# Reading a nanobody interface with uroporphyrin-III C-methyltransferase

The site on uroporphyrin-III C-methyltransferase posed a mixed chemical problem. Hydrophobic side chains lay among acidic and basic ones, spread over helices, strands and loops. A binder at such a surface has to shield the nonpolar groups from water while leaving each charge either solvated or paired.

The target sequence was: MKQNFKMKRIYETPDSDDGFRVLIDRLWPRGIKKEVAKVDLWMKEIAPSPELRKWFCHDPELFPQFRKNYLKELKEDPLHKEQVDILKQKVMEEPVTLLYAAKDQLHNHAIVLYEFLLEKN

The starting nanobody (VHH) was: QVQLQESGGGLVQAGGSLRLSCAASGFTSGITAMGWYRQAPGKEREFVAAIFRDGLTLYADSVKGRFTISRDNAKNTVYLQMNSLKPEDTAVYYCAALVRVGDDLAFYWGQGTQVTVSS

This is the structural model for those sequences.
């Protein structure tokens, strides 16, 4: 069965092909109301820890260290592991779109999570 | 190491089109994504578009629908087709590559190419 994860900024128009729409940011994005966002699950606990997020602050120079630390959270922290398992189960049922707000679409946690979810375990 | 060479910049009238190219050489087997950033005078460098090895494409909101990123894997080259250009698209455009090196992920930059959109 093919796993179908997608990435999309939350500000983009929802598409019927998005399937299950999961917000992976810890804070609700500015400038969009919950009624319009069509988010099926706000998965705050999959996001980087508050301390890691504050330290990184989307600085491209810190991205390699950020990635290592966030992967460690995803692999080793019980709460993050639980969220990963939920996403892996859900994608077996329907496509899952990971929603995020970051403007730098390469130096963010969504890329790290996306690559992690597509790896075989 | 990865070296990136941009080409295709220049001067164009508003509403016009340009096609940027970026050829990668060196350790290209580790490239997981390639893309474009841009920097206007006095502004921070900002994300424009990217294409991943698995075919995923990402675009900044300001260029979506006007710009198209594509890839020629045989040449290790990515292209940015820029249509409906506006004066606010004026910037130095930088090619970027995301390269996996062991457990690390390194980010490589090209030298930049100037795009100027006249009104």
């Amino acid at each position: 069965m093919k796993q179908n994860f997608k990435m999309k900024r939350i500000y983009e128009t929802p598409d019927s092909d998005d399937g299950f729409r999961v917000l992976i940011d810890r804070l609700w994005p500015r400038g969009i109301k919950k009624e319009v966002a069509k988010v099926d699950l706000w998965m705050k606990e999959i996001a980087p820890s508050p301390e890691l997020r504050k330290w990184f602050c989307h600085d491209p120079e810190l991205f390699p260290q950020f990635r290592k630390n966030y992967l460690k959270e995803l692999k080793e922290d019980p709460l993050h592991k639980e969220q990963v398992d939920i996403l892996k189960q859900k994608v077996m049922e329907e496509p899952v779109t990971l929603l995020y707000a970051a403007k730098d679409q390469l130096h963010n946690h969504a890329i790290v999570l996306y690559e992690f979810l597509l790896e075989k375990n | 190491q990865v070296q990136l060479q941009e080409s295709g910049g220049g001067l164009v009238q508003a509403g016009g089109s340009l096609r940027l190219s970026c050829a990668a050489s060196g350790f290209t087997s580790g490239i997981t994504a390639m893309g474009w950033y841009r920097q206007a005078p006095g502004k921070e460098r900002e994300f424009v578009a990217a294409i991943f090895r698995d075919g995923l494409t990402l675009y900044a909101d300001s260029v979506k629908g006007r710009f198209t990123i594509s890839r020629d894997n045989a040449k290790n080259t990515v292209y940015l087709q820029m249509n409906s250009l506006k004066p606010e698209d004026t910037a130095v455009y930088y090619c970027a590559a995301l390269v996996r090196v062991g457990d690390d992920l390194a980010f490589y930059w090209g030298q930049g190419t100037q795009v100027t959109v006249s009104s």

All structures and effects described here were computed, so they are plausible predictions that no experiment has checked. Residues are numbered sequentially along each chain, without an antibody scheme.

In the starting model, the binder's second complementarity-determining loop (CDR2) covered target Met7, Leu106, Ile111 and Tyr114, while CDR3 reached target Arg67, Lys68, Leu106 and His107. Each mutant was built on, and compared with, the baseline, meaning the best design up to that point. A mutation was carried forward only if it improved on that baseline.

## 1. p.Leu105Ser

Binder Leu105, in CDR3, rested against target Arg67. Scoring p.Leu105Ser suggested essentially unchanged binding, so the start remained the baseline. The serine only grazed target Pro64 and Arg67, but binder Arg100 settled against that arginine and binder Asp103 gained a salt bridge to target Lys75. These gains may have offset the lost leucine contact.

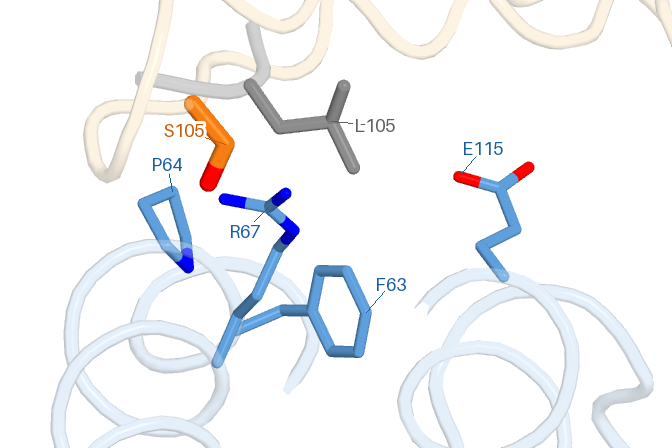
The p.Leu105Ser site, with the old side chain in gray, the new one in orange, and target Phe63, Pro64, Arg67 and Glu115 in blue. Each close-up shows one of several predicted models, with close polar atoms joined by dashes; the text follows the consensus of the predictions, so the two can differ.

## 2. p.Asp54Ser

In CDR2, binder Asp54 made a hydrogen bond to target Tyr114. The p.Asp54Ser form was predicted to perform worse than the baseline and was dropped. It could not be placed reliably on the target. Serine is shorter than aspartate and uncharged, so the loss of either reach or charge could have been responsible.

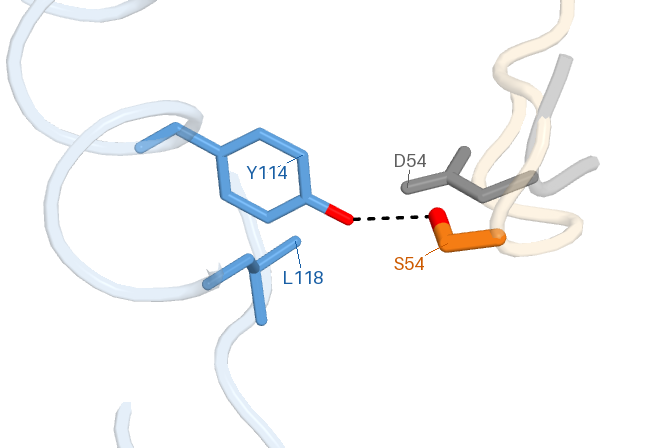
The p.Asp54Ser mutation beside target Tyr114 and Leu118.

## 3. p.Phe52Leu

The ring of binder Phe52, also in CDR2, lay against target Leu106 and Ile111. In the model, p.Phe52Leu improved binding, and this mutant became the baseline. Leucine kept the contact with target Ile111 and exchanged Leu106 for Tyr114, against which binder Asp54 now also nestled. A smaller, more flexible hydrophobic side chain probably let the loop sit closer to the tyrosine.

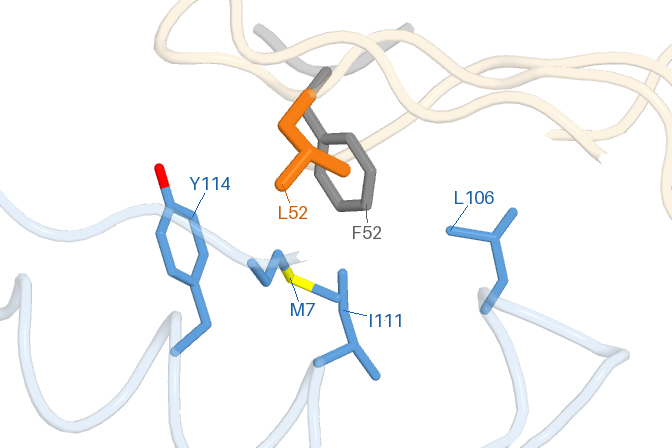
The p.Phe52Leu mutation among target Met7, Leu106, Ile111 and Tyr114.

## 4. p.Leu56Asp

Binder Leu56, in CDR2, touched both Met7 and Tyr114 of the target. Scoring p.Leu56Asp suggested far poorer binding, and leucine stayed. No dependable complex emerged. Removing water from a carboxylate is costly, and the largely nonpolar surface here probably offered little in return.

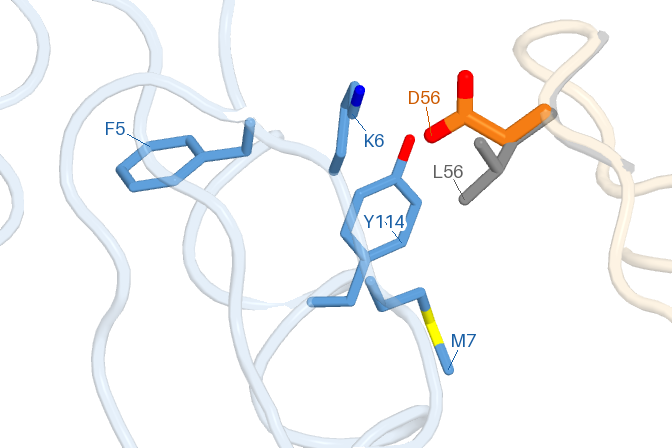
The p.Leu56Asp mutant laid onto the earlier design's pose, with target Phe5, Lys6, Met7 and Tyr114.

## 5. p.Asp104Phe

Binder Asp104, in CDR3, formed a salt bridge with target Lys68. The p.Asp104Phe form performed far worse than the baseline in the prediction and was set aside. Its position on the target was uncertain. Phenylalanine cannot form the ion pair and adds considerable bulk, and this mutant alone could not separate those two explanations.

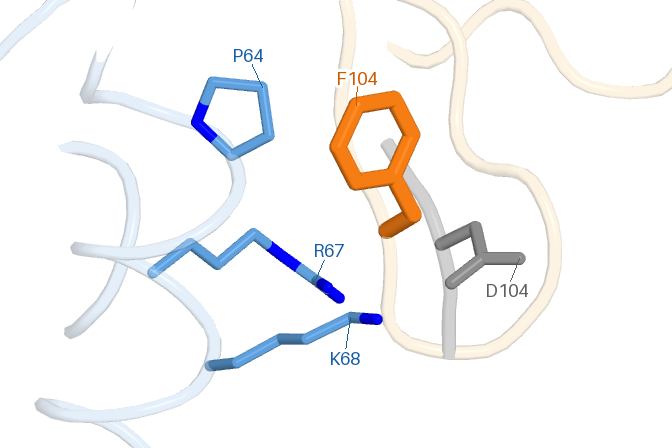
The p.Asp104Phe mutant superimposed on the earlier design's pose, near target Pro64, Arg67 and Lys68.

## 6. p.Ala50Asp

The methyl group of binder Ala50, in CDR2, met target Leu106. The p.Ala50Asp mutation greatly weakened predicted binding, so alanine was retained. The model gave no trustworthy arrangement of the two proteins. A larger, charged group was presumably hard to accommodate against the leucine, where it would have lost water without gaining a partner.

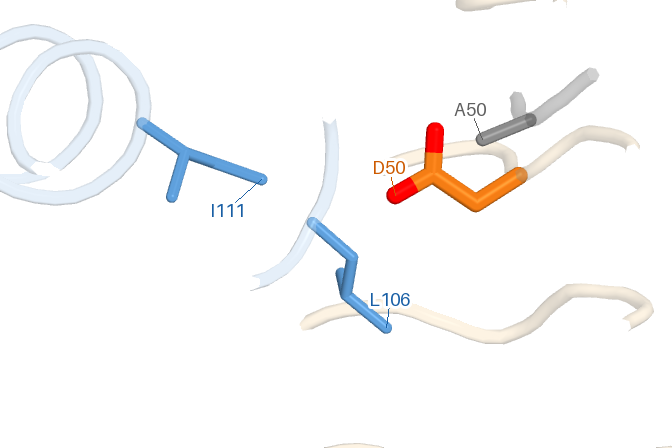
The p.Ala50Asp mutation next to target Leu106 and Ile111.

## 7. p.Leu52Pro

Binder Leu52 contacted target Ile111 and Tyr114. The calculation for p.Leu52Pro pointed to much poorer binding, and the baseline stood. No reliable contacts could be read from the model. Proline lacks leucine's reach, restricts the backbone and removes an amide hydrogen, so it may have distorted CDR2 as well as thinning the hydrophobic contact.

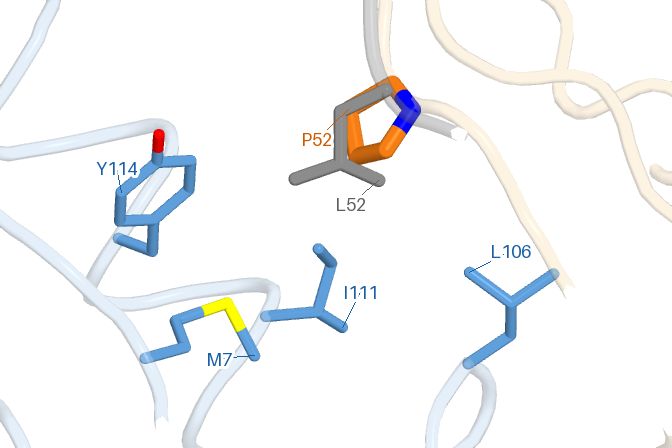
The p.Leu52Pro mutation with target Met7, Leu106, Ile111 and Tyr114.

## 8. p.Arg100Gln

Binder Arg100, in CDR3, paired with target Glu119 but also sat near the positive charge of target Arg67. The p.Arg100Gln form was predicted to perform on a par with the baseline and was not adopted. Glutamine hydrogen-bonded to target Arg67, while the salt bridge and binder Asp103's backbone bond to Arg67 disappeared. The new bond and the relief from repulsion seemed to balance those losses.

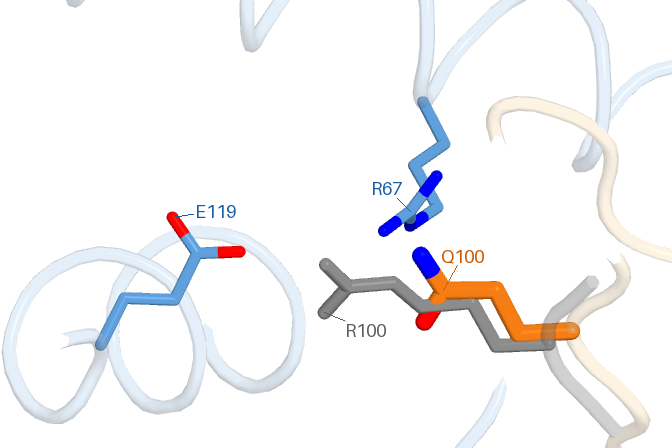
The p.Arg100Gln mutation with target Arg67 and Glu119.

## 9. p.Asp103Tyr

Binder Asp103, in CDR3, used its backbone to hydrogen-bond to target Arg67. The p.Asp103Tyr mutation sharply weakened computed binding and was discarded. The bound geometry was left unresolved. A backbone contact did not explain such sensitivity to the side chain, although aspartate may have supported the loop's shape or complemented nearby positive charges on the target.

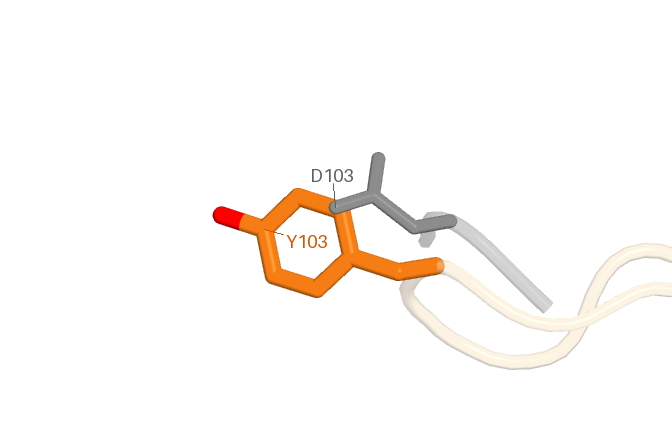
The p.Asp103Tyr site, with no target residue close enough to be drawn.

## 10. p.Leu52Ile

Binder Leu52, lying against target Ile111 and Tyr114, was exchanged for its isomer. Scoring p.Leu52Ile suggested about the same binding, so leucine remained. Isoleucine reached both target residues. Other contacts shifted, with binder Tyr37 gaining packing against target His107 and binder Phe107 leaving target Leu106. Similar size and hydrophobicity apparently sufficed in this background.

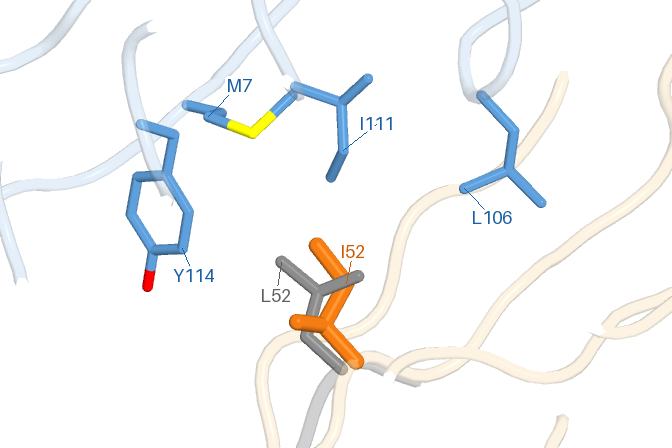
The p.Leu52Ile mutation amid target Met7, Leu106, Ile111 and Tyr114.

## 11. p.Asp104Thr

Binder Asp104, the partner of target Lys68, was changed to a small polar residue. The p.Asp104Thr form fared far worse than the baseline in the model, and aspartate was kept. No convincing placement was found. Since compact threonine and bulky phenylalanine both did badly, the missing negative charge was the likeliest common cause.

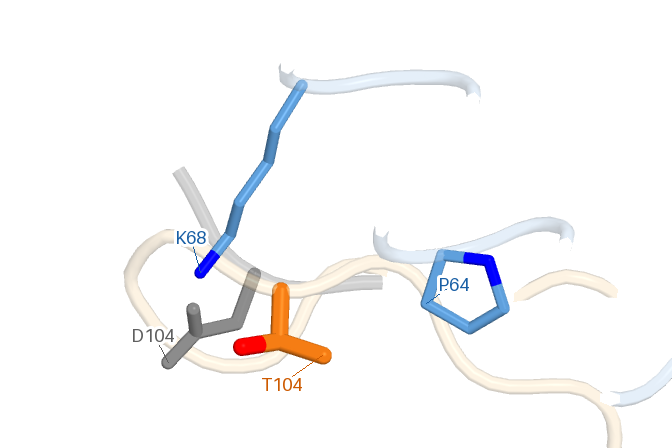
The p.Asp104Thr mutant overlaid on the earlier design's pose, with target Pro64 and Lys68.

## 12. p.Leu58Ile

Binder Leu58, in CDR2, leaned on target Met7 and Gln105. The p.Leu58Ile mutation greatly weakened predicted binding and was not kept. Isoleucine retained target Gln105 but lost Met7. Binder Tyr37 and Leu98 gained contact with target Leu106, whereas binder Phe107 lost it and binder Asp103 lost its bond to target Arg67. Moving the side chain's branch point toward the backbone probably spoiled a close fit with the methionine.

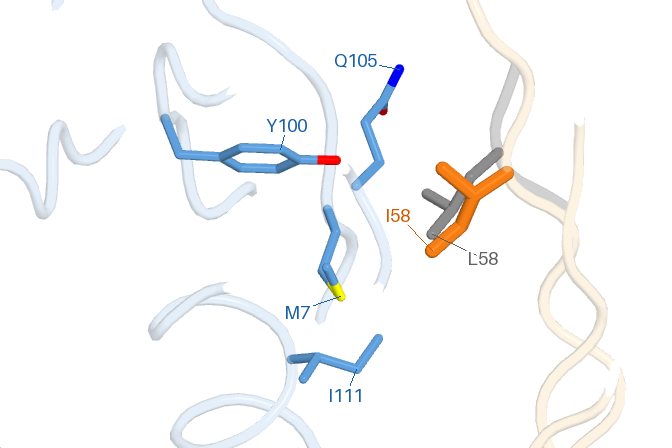
The p.Leu58Ile mutation with target Met7, Tyr100, Gln105 and Ile111.

## 13. p.Leu58Gln

The same binder leucine, still touching target Met7 and Gln105, was next replaced with glutamine. Evaluating p.Leu58Gln suggested far poorer binding, leaving the baseline in place. The modelled complex was too uncertain to interpret. Together with the isoleucine result, this implied that the position needed both nonpolar character and leucine's particular shape.

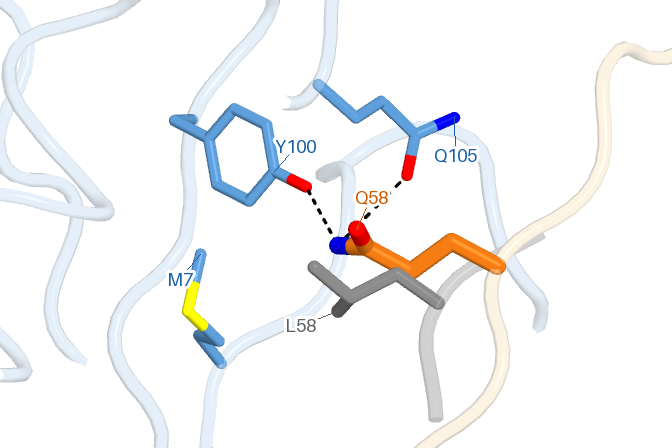
The p.Leu58Gln mutation near target Met7, Tyr100 and Gln105.

## 14. p.Asp103Gln

Binder Asp103 reached target Arg67 through its main chain. The p.Asp103Gln form was predicted to perform worse than the baseline and was dropped. The backbone hydrogen bond survived, so the contacts did not account for the decline. Both glutamine and tyrosine removed a negative charge, which may have mattered near the basic residues of the target helix.

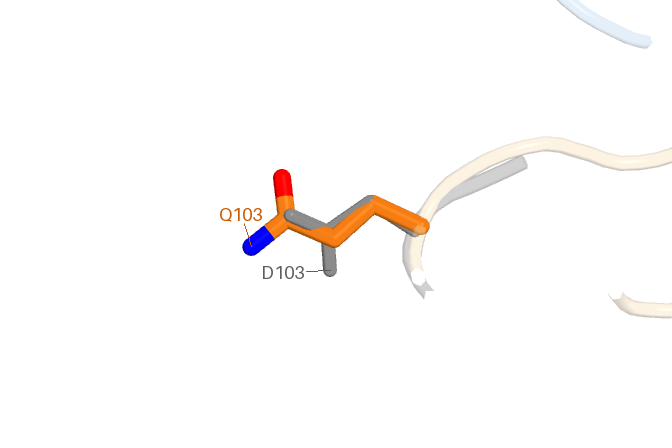
The p.Asp103Gln site, with no target residue near enough to appear.

## 15. p.Leu105Ser

In the baseline carrying p.Phe52Leu, binder Leu105 touched target Phe63 as well as Arg67. Here p.Leu105Ser greatly improved predicted binding and was carried forward. Serine made only glancing contact with target Pro64 and Arg67, but binder Leu98, Arg100 and Trp109 gained packing against target Phe63, Arg67 and His107, respectively. Binder Lys64 lost its packing against target Glu12.

Removing bulk may have let CDR3 and the adjoining framework settle closer. The same mutation had been neutral with phenylalanine at binder position 52, which suggested that the fit of one loop depended on the other.

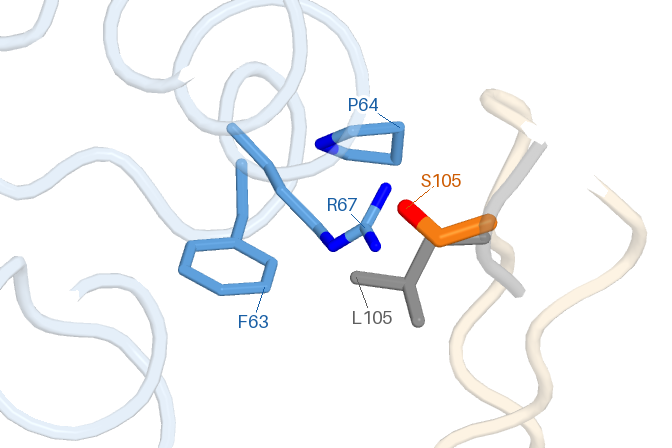
The p.Leu105Ser mutation beside target Phe63, Pro64 and Arg67.

## 16. p.Leu52Ile

With Ser105 in the binder, its Leu52 still met target Ile111 and Tyr114. Scoring p.Leu52Ile now suggested poorer binding, and leucine was retained. Isoleucine touched target Ile111 but no longer reached Tyr114. The resettled interface may have been less forgiving of a shape that it had tolerated in mutant 10.

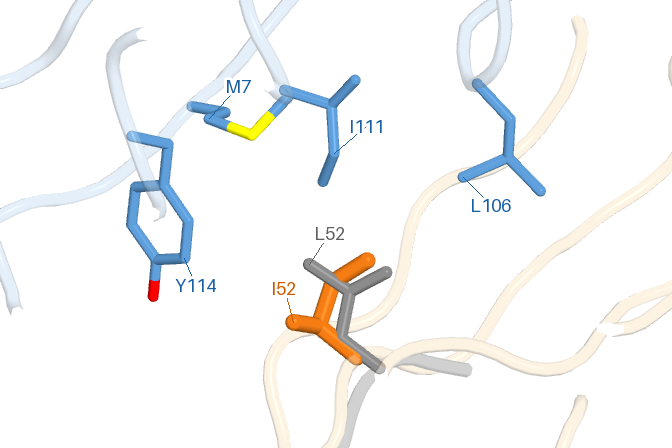
The p.Leu52Ile site with target Met7, Leu106, Ile111 and Tyr114.

## 17. p.Phe107Ala

Binder Phe107, in CDR3, covered target Leu106 and His107. The p.Phe107Ala form performed better in the prediction and became the baseline. Alanine merely brushed target Pro64 and His107, while binder Leu98 gained contact with target Leu106 and binder Phe47 lost it. The large ring may have been obstructing a more favorable fit for Leu98.

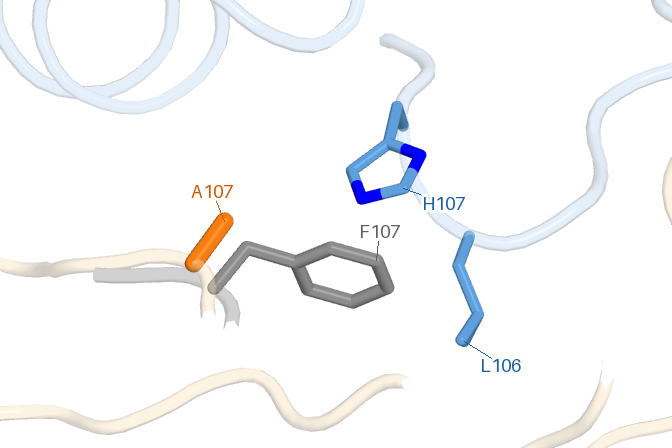
The p.Phe107Ala mutation next to target Leu106 and His107.

## 18. p.Ser105Thr

Binder Ser105 now lay against target Arg67. The p.Ser105Thr mutation had no appreciable effect on computed binding, so serine stayed. Threonine kept that contact and added a hydrogen bond to the arginine, but binder Leu98 parted from target Leu106. The gain and the loss may have cancelled.

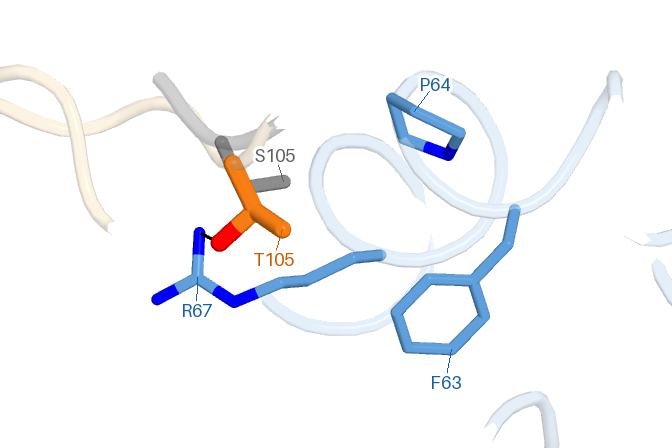
The p.Ser105Thr mutation with target Phe63, Pro64 and Arg67.

## 19. p.Asp54Glu

Binder Asp54 both touched and hydrogen-bonded to target Tyr114. Scoring p.Asp54Glu suggested roughly unchanged binding, and aspartate remained. The longer glutamate gave up the tyrosine and rested on target Leu118 instead. Given that serine had done worse, negative charge or sufficient reach probably mattered more than that particular hydrogen bond.

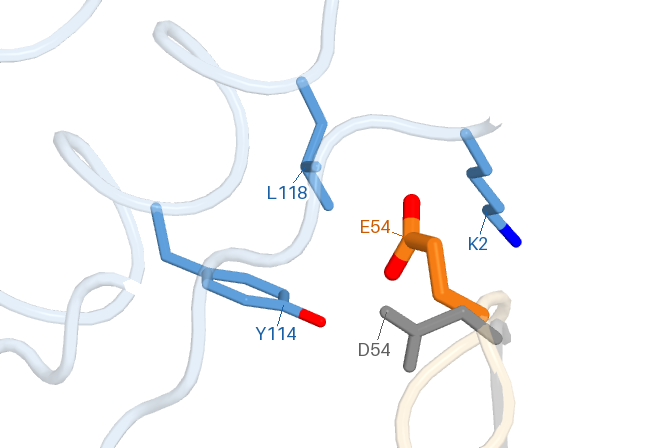
The p.Asp54Glu mutation near target Lys2, Tyr114 and Leu118.

## The best design and what the target favored

The best design carried p.Phe52Leu + p.Leu105Ser + p.Phe107Ala. It was predicted to bind far better than the start, and its interface was modelled with confidence.

Its sequence was: QVQLQESGGGLVQAGGSLRLSCAASGFTSGITAMGWYRQAPGKEREFVAAILRDGLTLYADSVKGRFTISRDNAKNTVYLQMNSLKPEDTAVYYCAALVRVGDDSAAYWGQGTQVTVSS

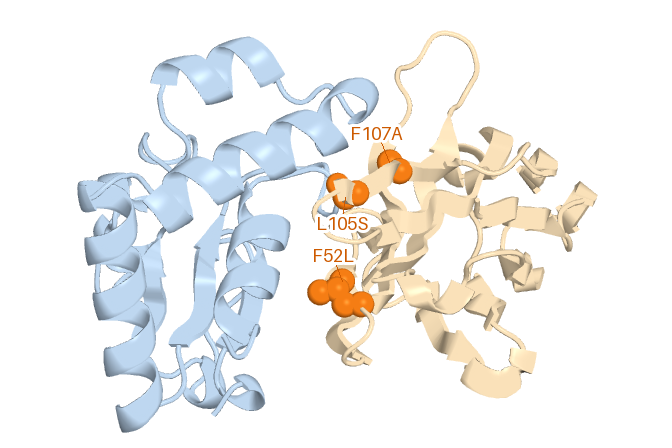
The whole final complex, with the target in pale blue, the binder in pale orange and the side chains that differ from the start as orange spheres.

The predictions favored a closely fitted nonpolar face on CDR2. Binder Ala50 met target Leu106, binder Leu52 met target Ile111 and Tyr114, and binder Leu56 and Leu58 shared target Met7. Polar contacts surrounded this patch, with binder Thr32 bonded to target Glu115, binder Tyr37 to target Asp104 and His107, and the backbone of binder Tyr59 to target Gln105. Binder Asp61 and Lys64 paired with target Arg9 and Glu12, although none of these surrounding positions was varied.

In CDR3, the predictions favored aspartate at binder position 104, opposite target Lys68, and also at 103, even though that residue made no direct contact in the final model. Once binder Leu52 was present, they preferred small side chains at 105 (serine or threonine) and 107 (alanine), apparently allowing binder Leu98 to approach the target. Binder position 54 accepted either acidic residue, and position 100 accepted arginine or glutamine.

The binder changes to avoid, according to the model, were aspartate at 50 or 56, isoleucine or glutamine at 58, proline at 52, and removal of the acid at 54, 103 or 104. Isoleucine at 52 was at best a match for leucine, so even a conservative exchange needed checking against the current baseline.